# Side-chain replacements in a minibinder against a Rhodococcus YjgF/YER057c/UK114 family protein

The target is a YjgF/YER057c/UK114 family protein from Rhodococcus.

Target sequence: MPRTAFSTELAPQPKNPVSQCVRAGNIVAPAGQTGRLLDGTLPSDIEGQTRAAFANLIAVLASGGASESDVVHVRVYLTDQENIGVVNKAFETTFSQPYPARTAIYVGLRAGVLVEVDALAVID

Starting binder sequence: MVRIISVEEAKELIEEIKKEAEKYGYKEVLNFKSKDGTVIQMMFIRLDENGRPKGAFRVIFKFKEGEVEVKVYSN

Predicted starting complex, target first:
Amino acid sequence: MPRTAFSTELAPQPKNPVSQCVRAGNIVAPAGQTGRLLDGTLPSDIEGQTRAAFANLIAVLASGGASESDVVHVRVYLTDQENIGVVNKAFETTFSQPYPARTAIYVGLRAGVLVEVDALAVID
Amino acid sequence: MVRIISVEEAKELIEEIKKEAEKYGYKEVLNFKSKDGTVIQMMFIRLDENGRPKGAFRVIFKFKEGEVEVKVYSN
């Protein structure tokens, strides 16, 4: 199946050679989302960045026709393992139960970025 | 669209947006205020009866010297 690209102005535009969102058949895959806001700013703390990253993720998924309930797996990239609690709180408010599966990894990210998330969604 | 309004008008608009979003079935997915208080961002999404995204909007408030720049994005 060929993939189709989707985009939205409700989330930051990618500056690299990547689609904001792709759909192929019933699979919807967003590009990774940081907490960057539409005015170009990055919130200074983990709570702001995490809320914005999930909001960006939801906006991008919606451009491809997926809602939060279509998400089957989330990957979370954090610079500091002490921030997992903030991610857990944001997860609870972003997703209805049953929650998607999740992997969290502790890695380096670009300057100022504390969290990045991506997802895989399946629509009917 | 960009509009310039007063700080008091912005406070009223923020509350009006939350009330209207709830009235029309939008779910709040972002309510962010910068630590220095100069930026507020809000985002809301609505689903149709089949659970598919039906509409969304995002509003940015920038506070500068007693005035507020408001920018709205929607789809």

All structures and binding effects here are computed rather than measured, and may be mistaken.

(1) The first mutant carries V29→E, R52→K and Y73→V. In the starting binder, V29 grazes the target, R52 pairs with target D70 and lies against I123, and Y73 rests on target L38. The replacements are predicted to reduce affinity. Lysine keeps the salt bridge but not the I123 contact, valine shifts to target E9 and L10, and binder K35 loses its salt bridge to target D45. These losses may outweigh the new backbone hydrogen bonds.

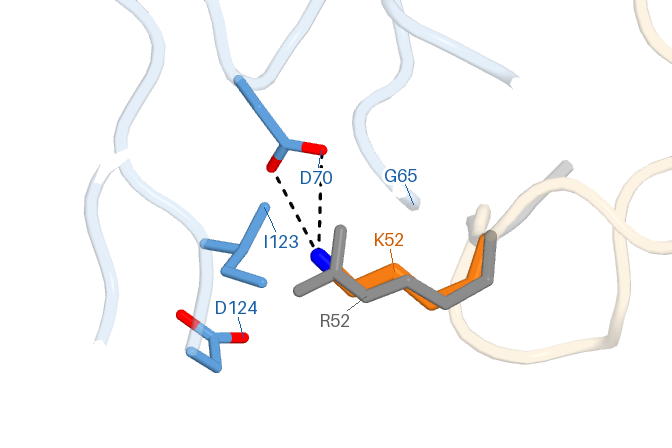
Binder R52→K near target D70 and I123, with the old side chain gray, the new one orange and target residues blue. These views use one predicted model apiece and draw its polar contacts as dashes; some don't hold up in repeat predictions, and the text doesn't count them.

(2) This mutant combines K27→R, Q41→R, P53→R and K62→L. Binder K27 has no steady partner, while Q41 meets target L37, P53 target A62, G65 and A66, and K62 target D39. Predicted affinity is greatly diminished versus the best design so far. No reliable complex emerges, so contacts cannot identify the cause.

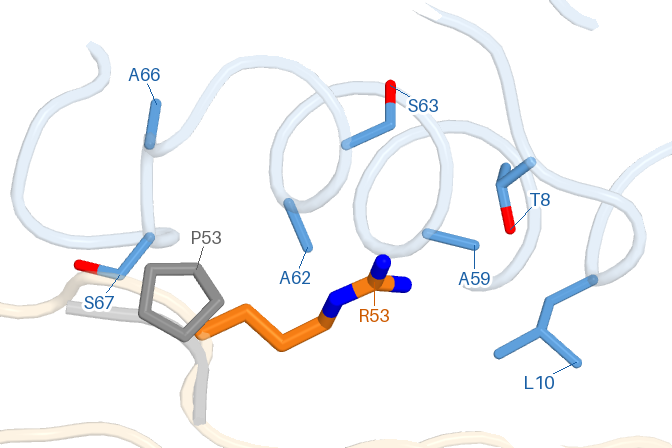
Binder P53→R, laid onto the earlier pose, near target A59, A62 and A66.

(3) G51→Q, P53→A and A56→L alter a glycine hydrogen-bonded through its backbone to target S67, the proline beside target A62, and an alanine grazing target L10. Modeling suggests that they loosen binding. Leucine reaches target L10 and A59, but the alanine at 53 gives up most of the proline's packing, a plausible source of the loss.

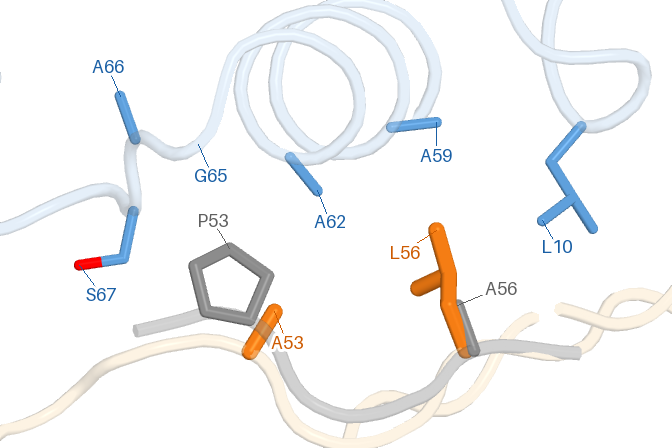
Binder P53→A and A56→L with target L10, A59, A62 and G65.

(4) Next come Q41→N, L47→H, A56→I and R58→V. The first three sit by target L37, S67 and L10, respectively; binder R58 touches target L38 and hydrogen-bonds to N56 and the L10 backbone. The set is predicted to be about neutral for affinity and is not kept. Asparagine still meets target L37, valine retains L38, and isoleucine covers L10 and A59. The arginine's hydrogen bonds appear replaceable.

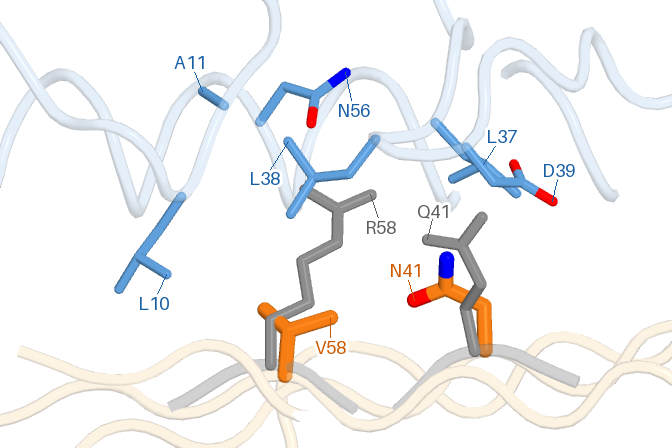
Binder R58→V and Q41→N with target L10, L37, L38 and N56.

(5) F32→Y, Q41→I, R58→M and K62→R change side chains along target L37 to D39, with binder F32 also covering target P43 and G48. Computed affinity falls far below that of the best design so far. The tyrosine shifts toward target E47 and R51, isoleucine and methionine make only faint contact, and binder K35 leaves target D45. A displaced interface may be responsible, despite a new salt bridge to target D39.

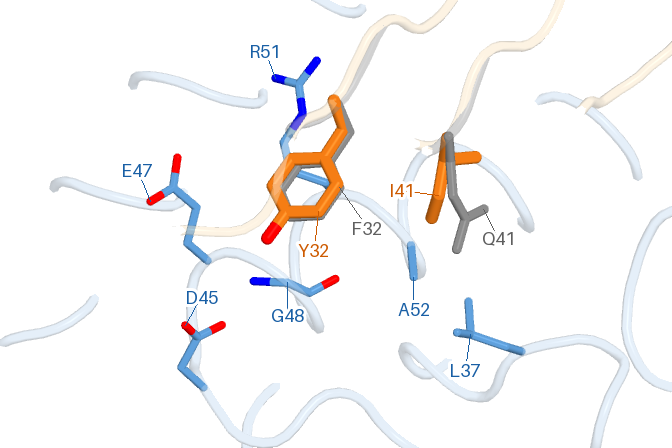
Binder F32→Y and Q41→I near target L37, G48 and R51, with the old binder laid onto the new pose.

(6) Q41→K, M43→D and I60→L replace residues resting on target L37, on A55 and A59, and on L38, respectively. The model suggests much looser binding and finds no dependable arrangement. Placing charges against these nonpolar side chains probably costs hydration without offering a partner in return.

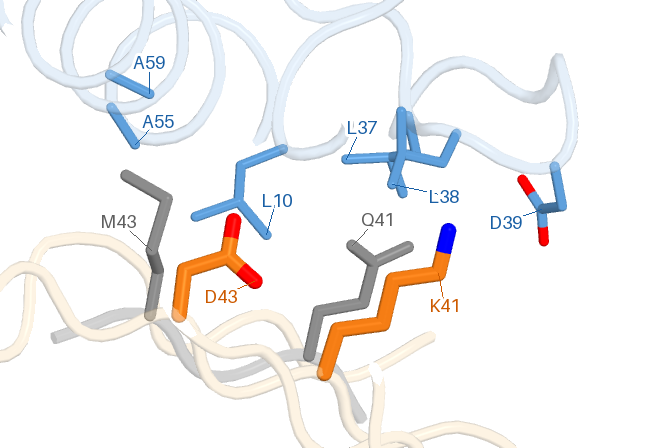
Binder Q41→K and M43→D with target L37, A55 and A59.

(7) The replacements are L30→M, A56→V and I60→D. Binder L30 lies against target R51 and A55, A56 near target L10, and I60 against target L38. Together they are expected to reduce affinity sharply. Methionine keeps only target A55, and aspartate has no steady partner. Lost packing and an added acid near target D39 could both contribute.

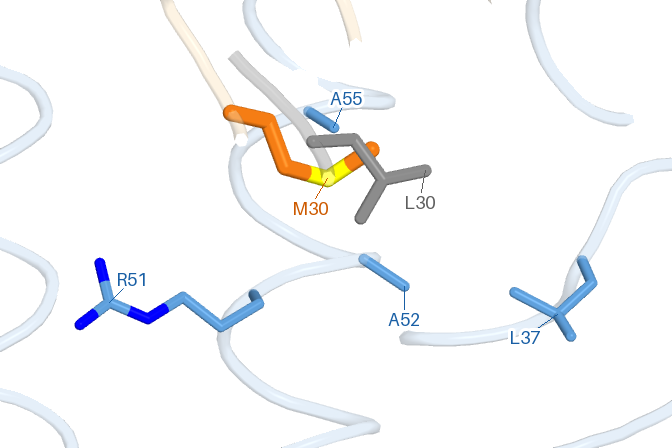
Binder L30→M with target R51, A52 and A55.

(8) L30→M, Q41→W, R58→A and K62→P affect contacts with the target helix at R51 to N56 and the loop at L37 to D39. Predicted affinity is much diminished, and the binder cannot be placed with confidence. Tryptophan may crowd the interface, and proline, lacking a backbone NH, may disrupt its strand.

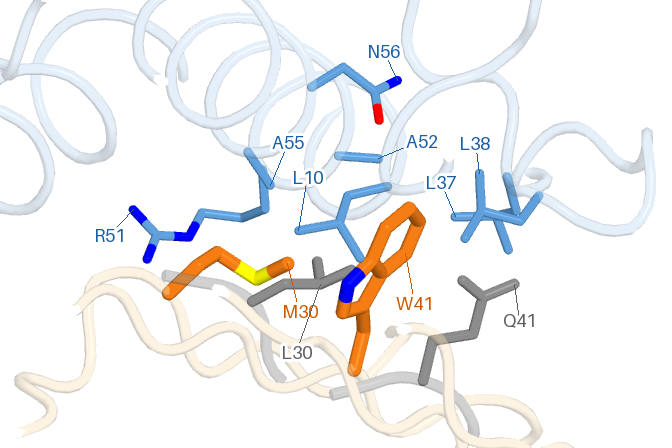
Binder Q41→W and L30→M with target L37, L38, R51 and A55.

(9) R52→V, I60→Y and K62→Q change the partners of target D70 and I123, of L38, and of D39, respectively. The modeled complex suggests that they loosen binding. Tyrosine hydrogen-bonds to target D39, but glutamine only brushes it and valine makes no steady contact. Losing the D70 salt bridge is one likely cost.

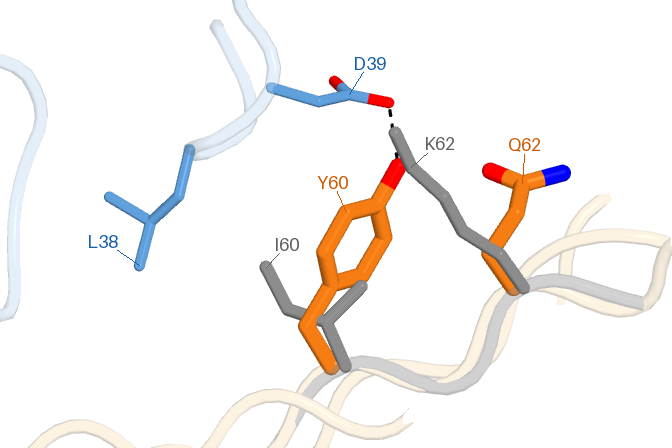
Binder I60→Y and K62→Q with target L38 and D39.

(10) L47→I, G51→R and P53→I alter the region facing target A62 to S67. They are predicted to leave affinity roughly unchanged and are not carried forward. Arginine forms a salt bridge with target E68, and the isoleucine at 53 meets target A62 and S67. These gains may offset the contacts lost by binder positions 35 and 47.

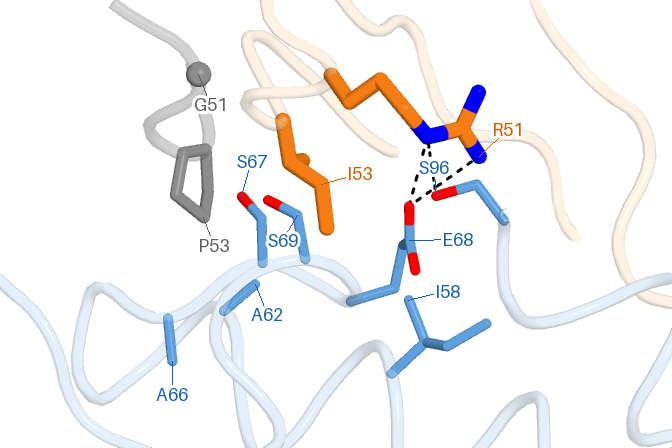
Binder P53→I and G51→R with target A62, S67, E68 and S96.

(11) This mutant has R52→K, P53→R and R58→H, at positions contacting target D70, A62 and N56, among others. Computed affinity drops steeply versus the best design so far, with no trustworthy pose. Both mutants containing P53→R behave this way, suggesting that a long, charged side chain fits poorly there, although neither isolates it.

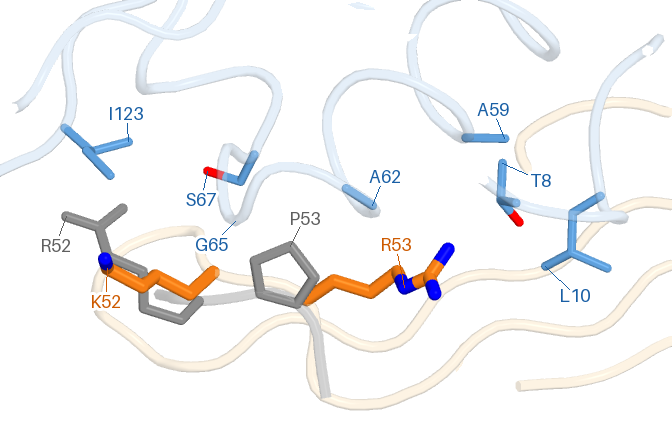
Binder P53→R and R52→K, laid onto the earlier pose, near target A62, G65 and I123.

(12) F32→Y, L47→Y and R58→A replace the ring on target L37, P43 and G48, the leucine on target S67, and the arginine bonded to target L10 and N56. The modeled complex suggests much tighter binding, and this becomes the best design so far. Both tyrosines keep their predecessors' contacts, while binder Q41 gains packing on target L38 and a hydrogen bond to its backbone. Removing the arginine may give the glutamine room. Credit cannot go to one replacement: F32→Y and R58→A also occur in mutants 5 and 8, respectively, both of which lack binder Q41 and K62.

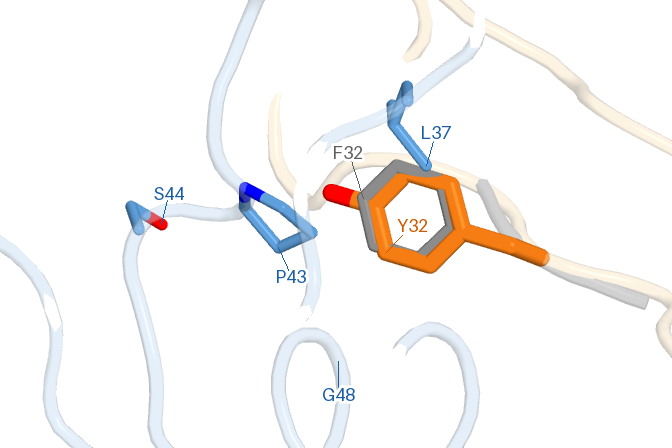
Binder F32→Y with target L37, P43 and G48.

(13) V29→I, A56→G, E67→K and N75→Q are added to mutant 12. There, binder V29 lies on target A55 and I58, A56 and N75 graze target L10 and T8, and E67 has no steady partner. The replacements are predicted to enhance affinity, and all are carried forward. Glutamine hydrogen-bonds to target T8 and the backbone of S7 and E9, and packs against T8 and L10. Its extra reach is a likely contributor, since the other three positions gain no contacts.

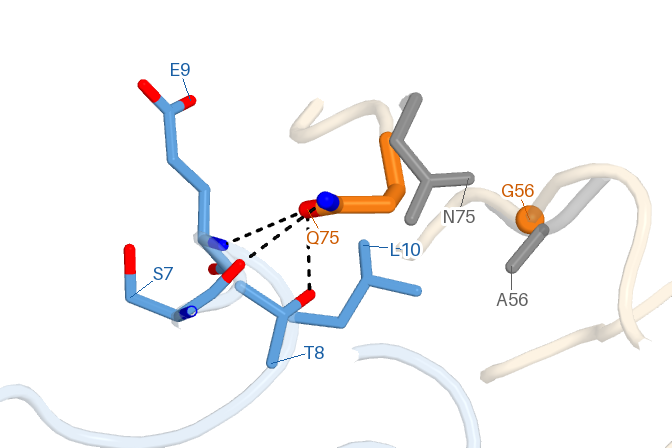
Binder N75→Q and A56→G with target S7, T8, E9 and L10.

(14) Mutant 13 receives N31→Q, F44→K, R52→Y and K62→D. Binder N31 and F44 make little or no contact, whereas R52 and K62 form salt bridges with target D70 and D39. Predicted affinity is greatly diminished. Both bridges disappear, and the new aspartate sits close to target D39, probably turning attraction into repulsion.

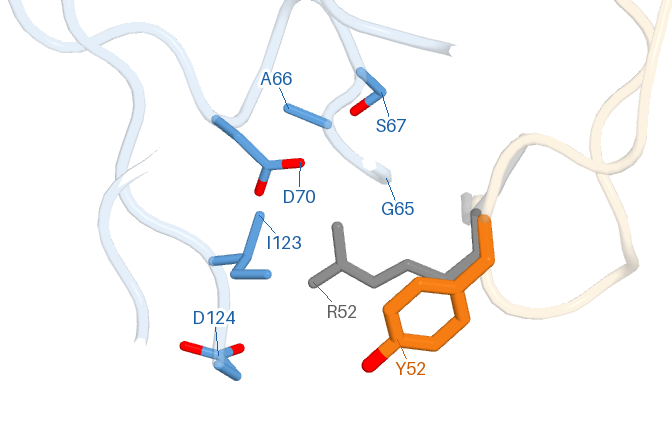
Binder R52→Y with target G65, D70 and I123.

(15) L30→A, G51→V and A58→V replace a leucine spanning target R51, A52 and A55 and two small residues in light contact with the target. Modeling suggests that they loosen binding. The valine at 58 packs against target L10 and L38, but alanine scarcely reaches the helix and binder Q41 loses its L38 packing. The added contacts apparently fail to compensate.

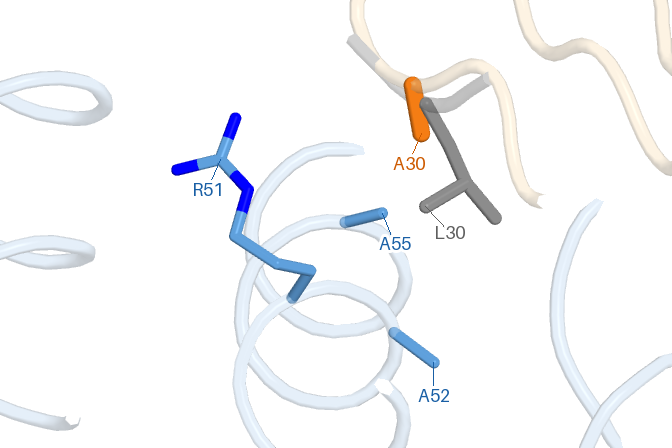
Binder L30→A with target R51, A52 and A55.

(16) L30→D, Q41→A and M43→I change that same leucine, the glutamine on target L37 and L38, and the methionine on target L10 and A55. They are expected to reduce affinity substantially. Aspartate forms a salt bridge with target R51, but alanine loses steady contact and isoleucine only grazes target L10. An ion pair seems a poor exchange for this central packing and hydrogen bonding.

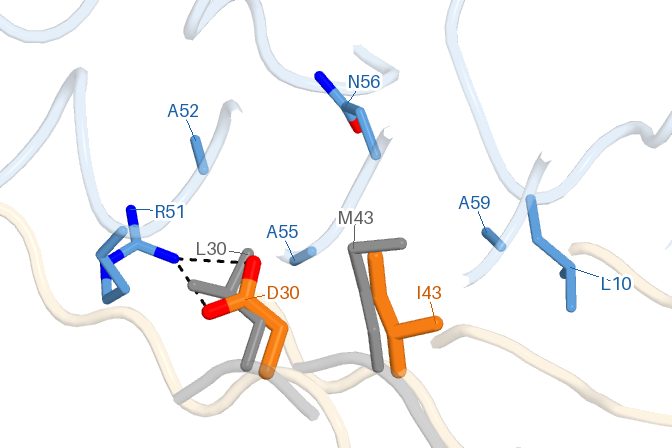
Binder L30→D and M43→I with target L10, R51 and A55.

(17) This mutant carries L30→T, N31→E and I60→S. Binder L30 covers the target helix, N31 has no steady partner, and I60 rests on target D39. Computed affinity is diminished versus the best design so far. Threonine retains only target A55, glutamate finds no partner, and serine hardly reaches target D39. The smaller polar side chains probably fill these sites less well.

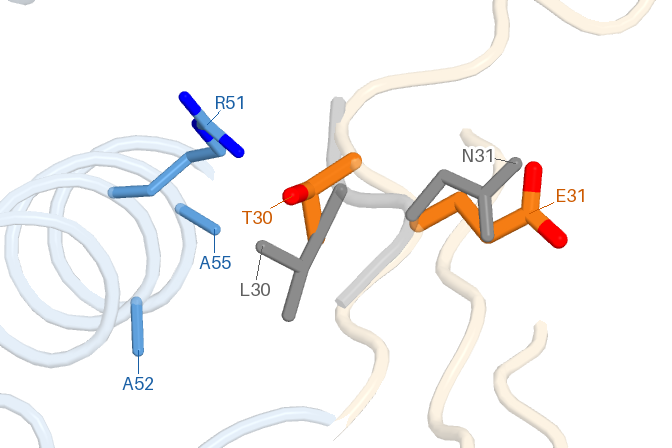
Binder L30→T and N31→E with target R51, A52 and A55.

(18) K27→Q, F44→I, G51→L and P53→I replace three residues that skim the target and the proline on target A62, G65 and A66. The modeled complex suggests much looser binding. Position 53 keeps only target A62, and binder I29 and L30 lose helix contacts. Because P53→I is tolerated in mutant 10, the loss may reflect the combination.

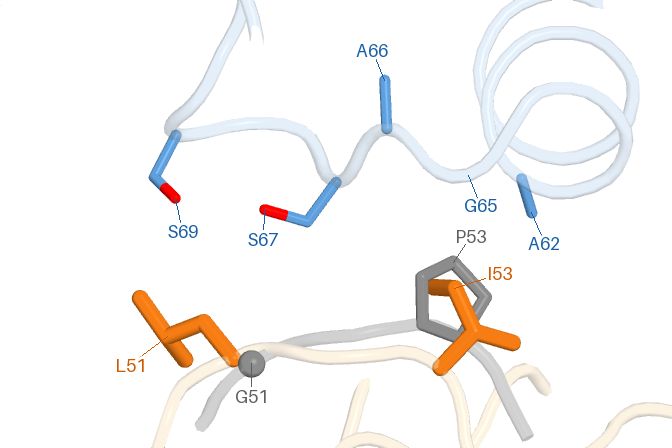
Binder P53→I and G51→L with target A62, G65, A66 and S67.

(19) The replacements are K35→Y, F44→L, Y47→N and Y73→F. Binder K35 pairs with target D45, F44 grazes target L10, Y47 rests on target S67, and Y73 on target E9 and L38. The set is predicted to reduce affinity. Phenylalanine preserves its contacts, but the D45 salt bridge becomes a hydrogen bond, asparagine only brushes S67, and binder Q75 loses its bonds to the target backbone. Any of these could contribute.

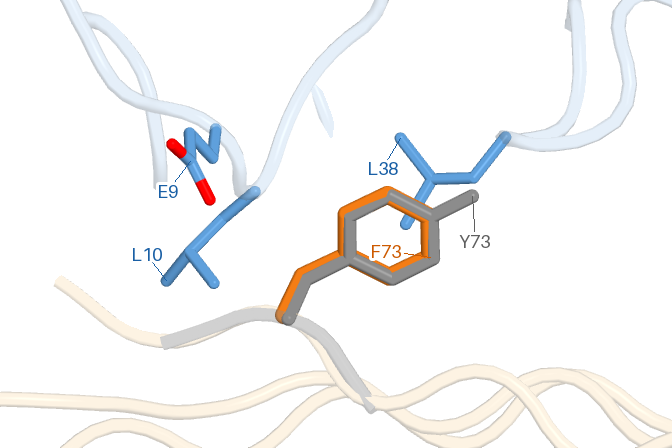
Binder Y73→F with target E9, L10 and L38.

The best design overall is mutant 13, which is predicted to bind far more tightly than the start. It carries V29→I, F32→Y, L47→Y, A56→G, R58→A, E67→K and N75→Q.

Final binder sequence: MVRIISVEEAKELIEEIKKEAEKYGYKEILNYKSKDGTVIQMMFIRYDENGRPKGGFAVIFKFKEGKVEVKVYSQ

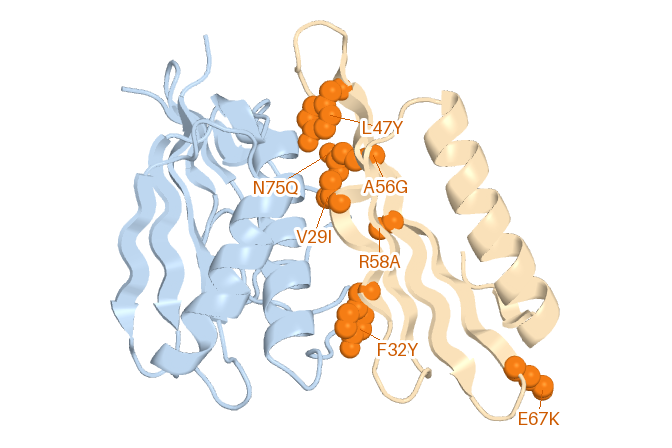
The final complex, with the target pale blue, the binder pale orange and side chains that differ from the start as orange spheres.

The predictions favor a nonpolar binder face, formed by I29, L30, M43 and I45, against the target helix from R51 to A62, with binder P53 at its end. They favor an aromatic ring at binder position 32 over target L37 and P43, and glutamine at 41, paired with a small residue at 58, to reach the target L38 backbone. At the edges, binder K35, R52 and K62 supply positive charges for target D45, D70 and D39, respectively. Binder Y47, I60 and Y73 pack against target loops, and Q75 hydrogen-bonds along target S7 to E9.

Because the replacements come in groups, individual preferences remain inferences. The predictions disfavor charges at binder positions 41 and 43, smaller or polar residues at 30 and 60, arginine at 53, an acid or proline at 62, and loss of the arginine at 52.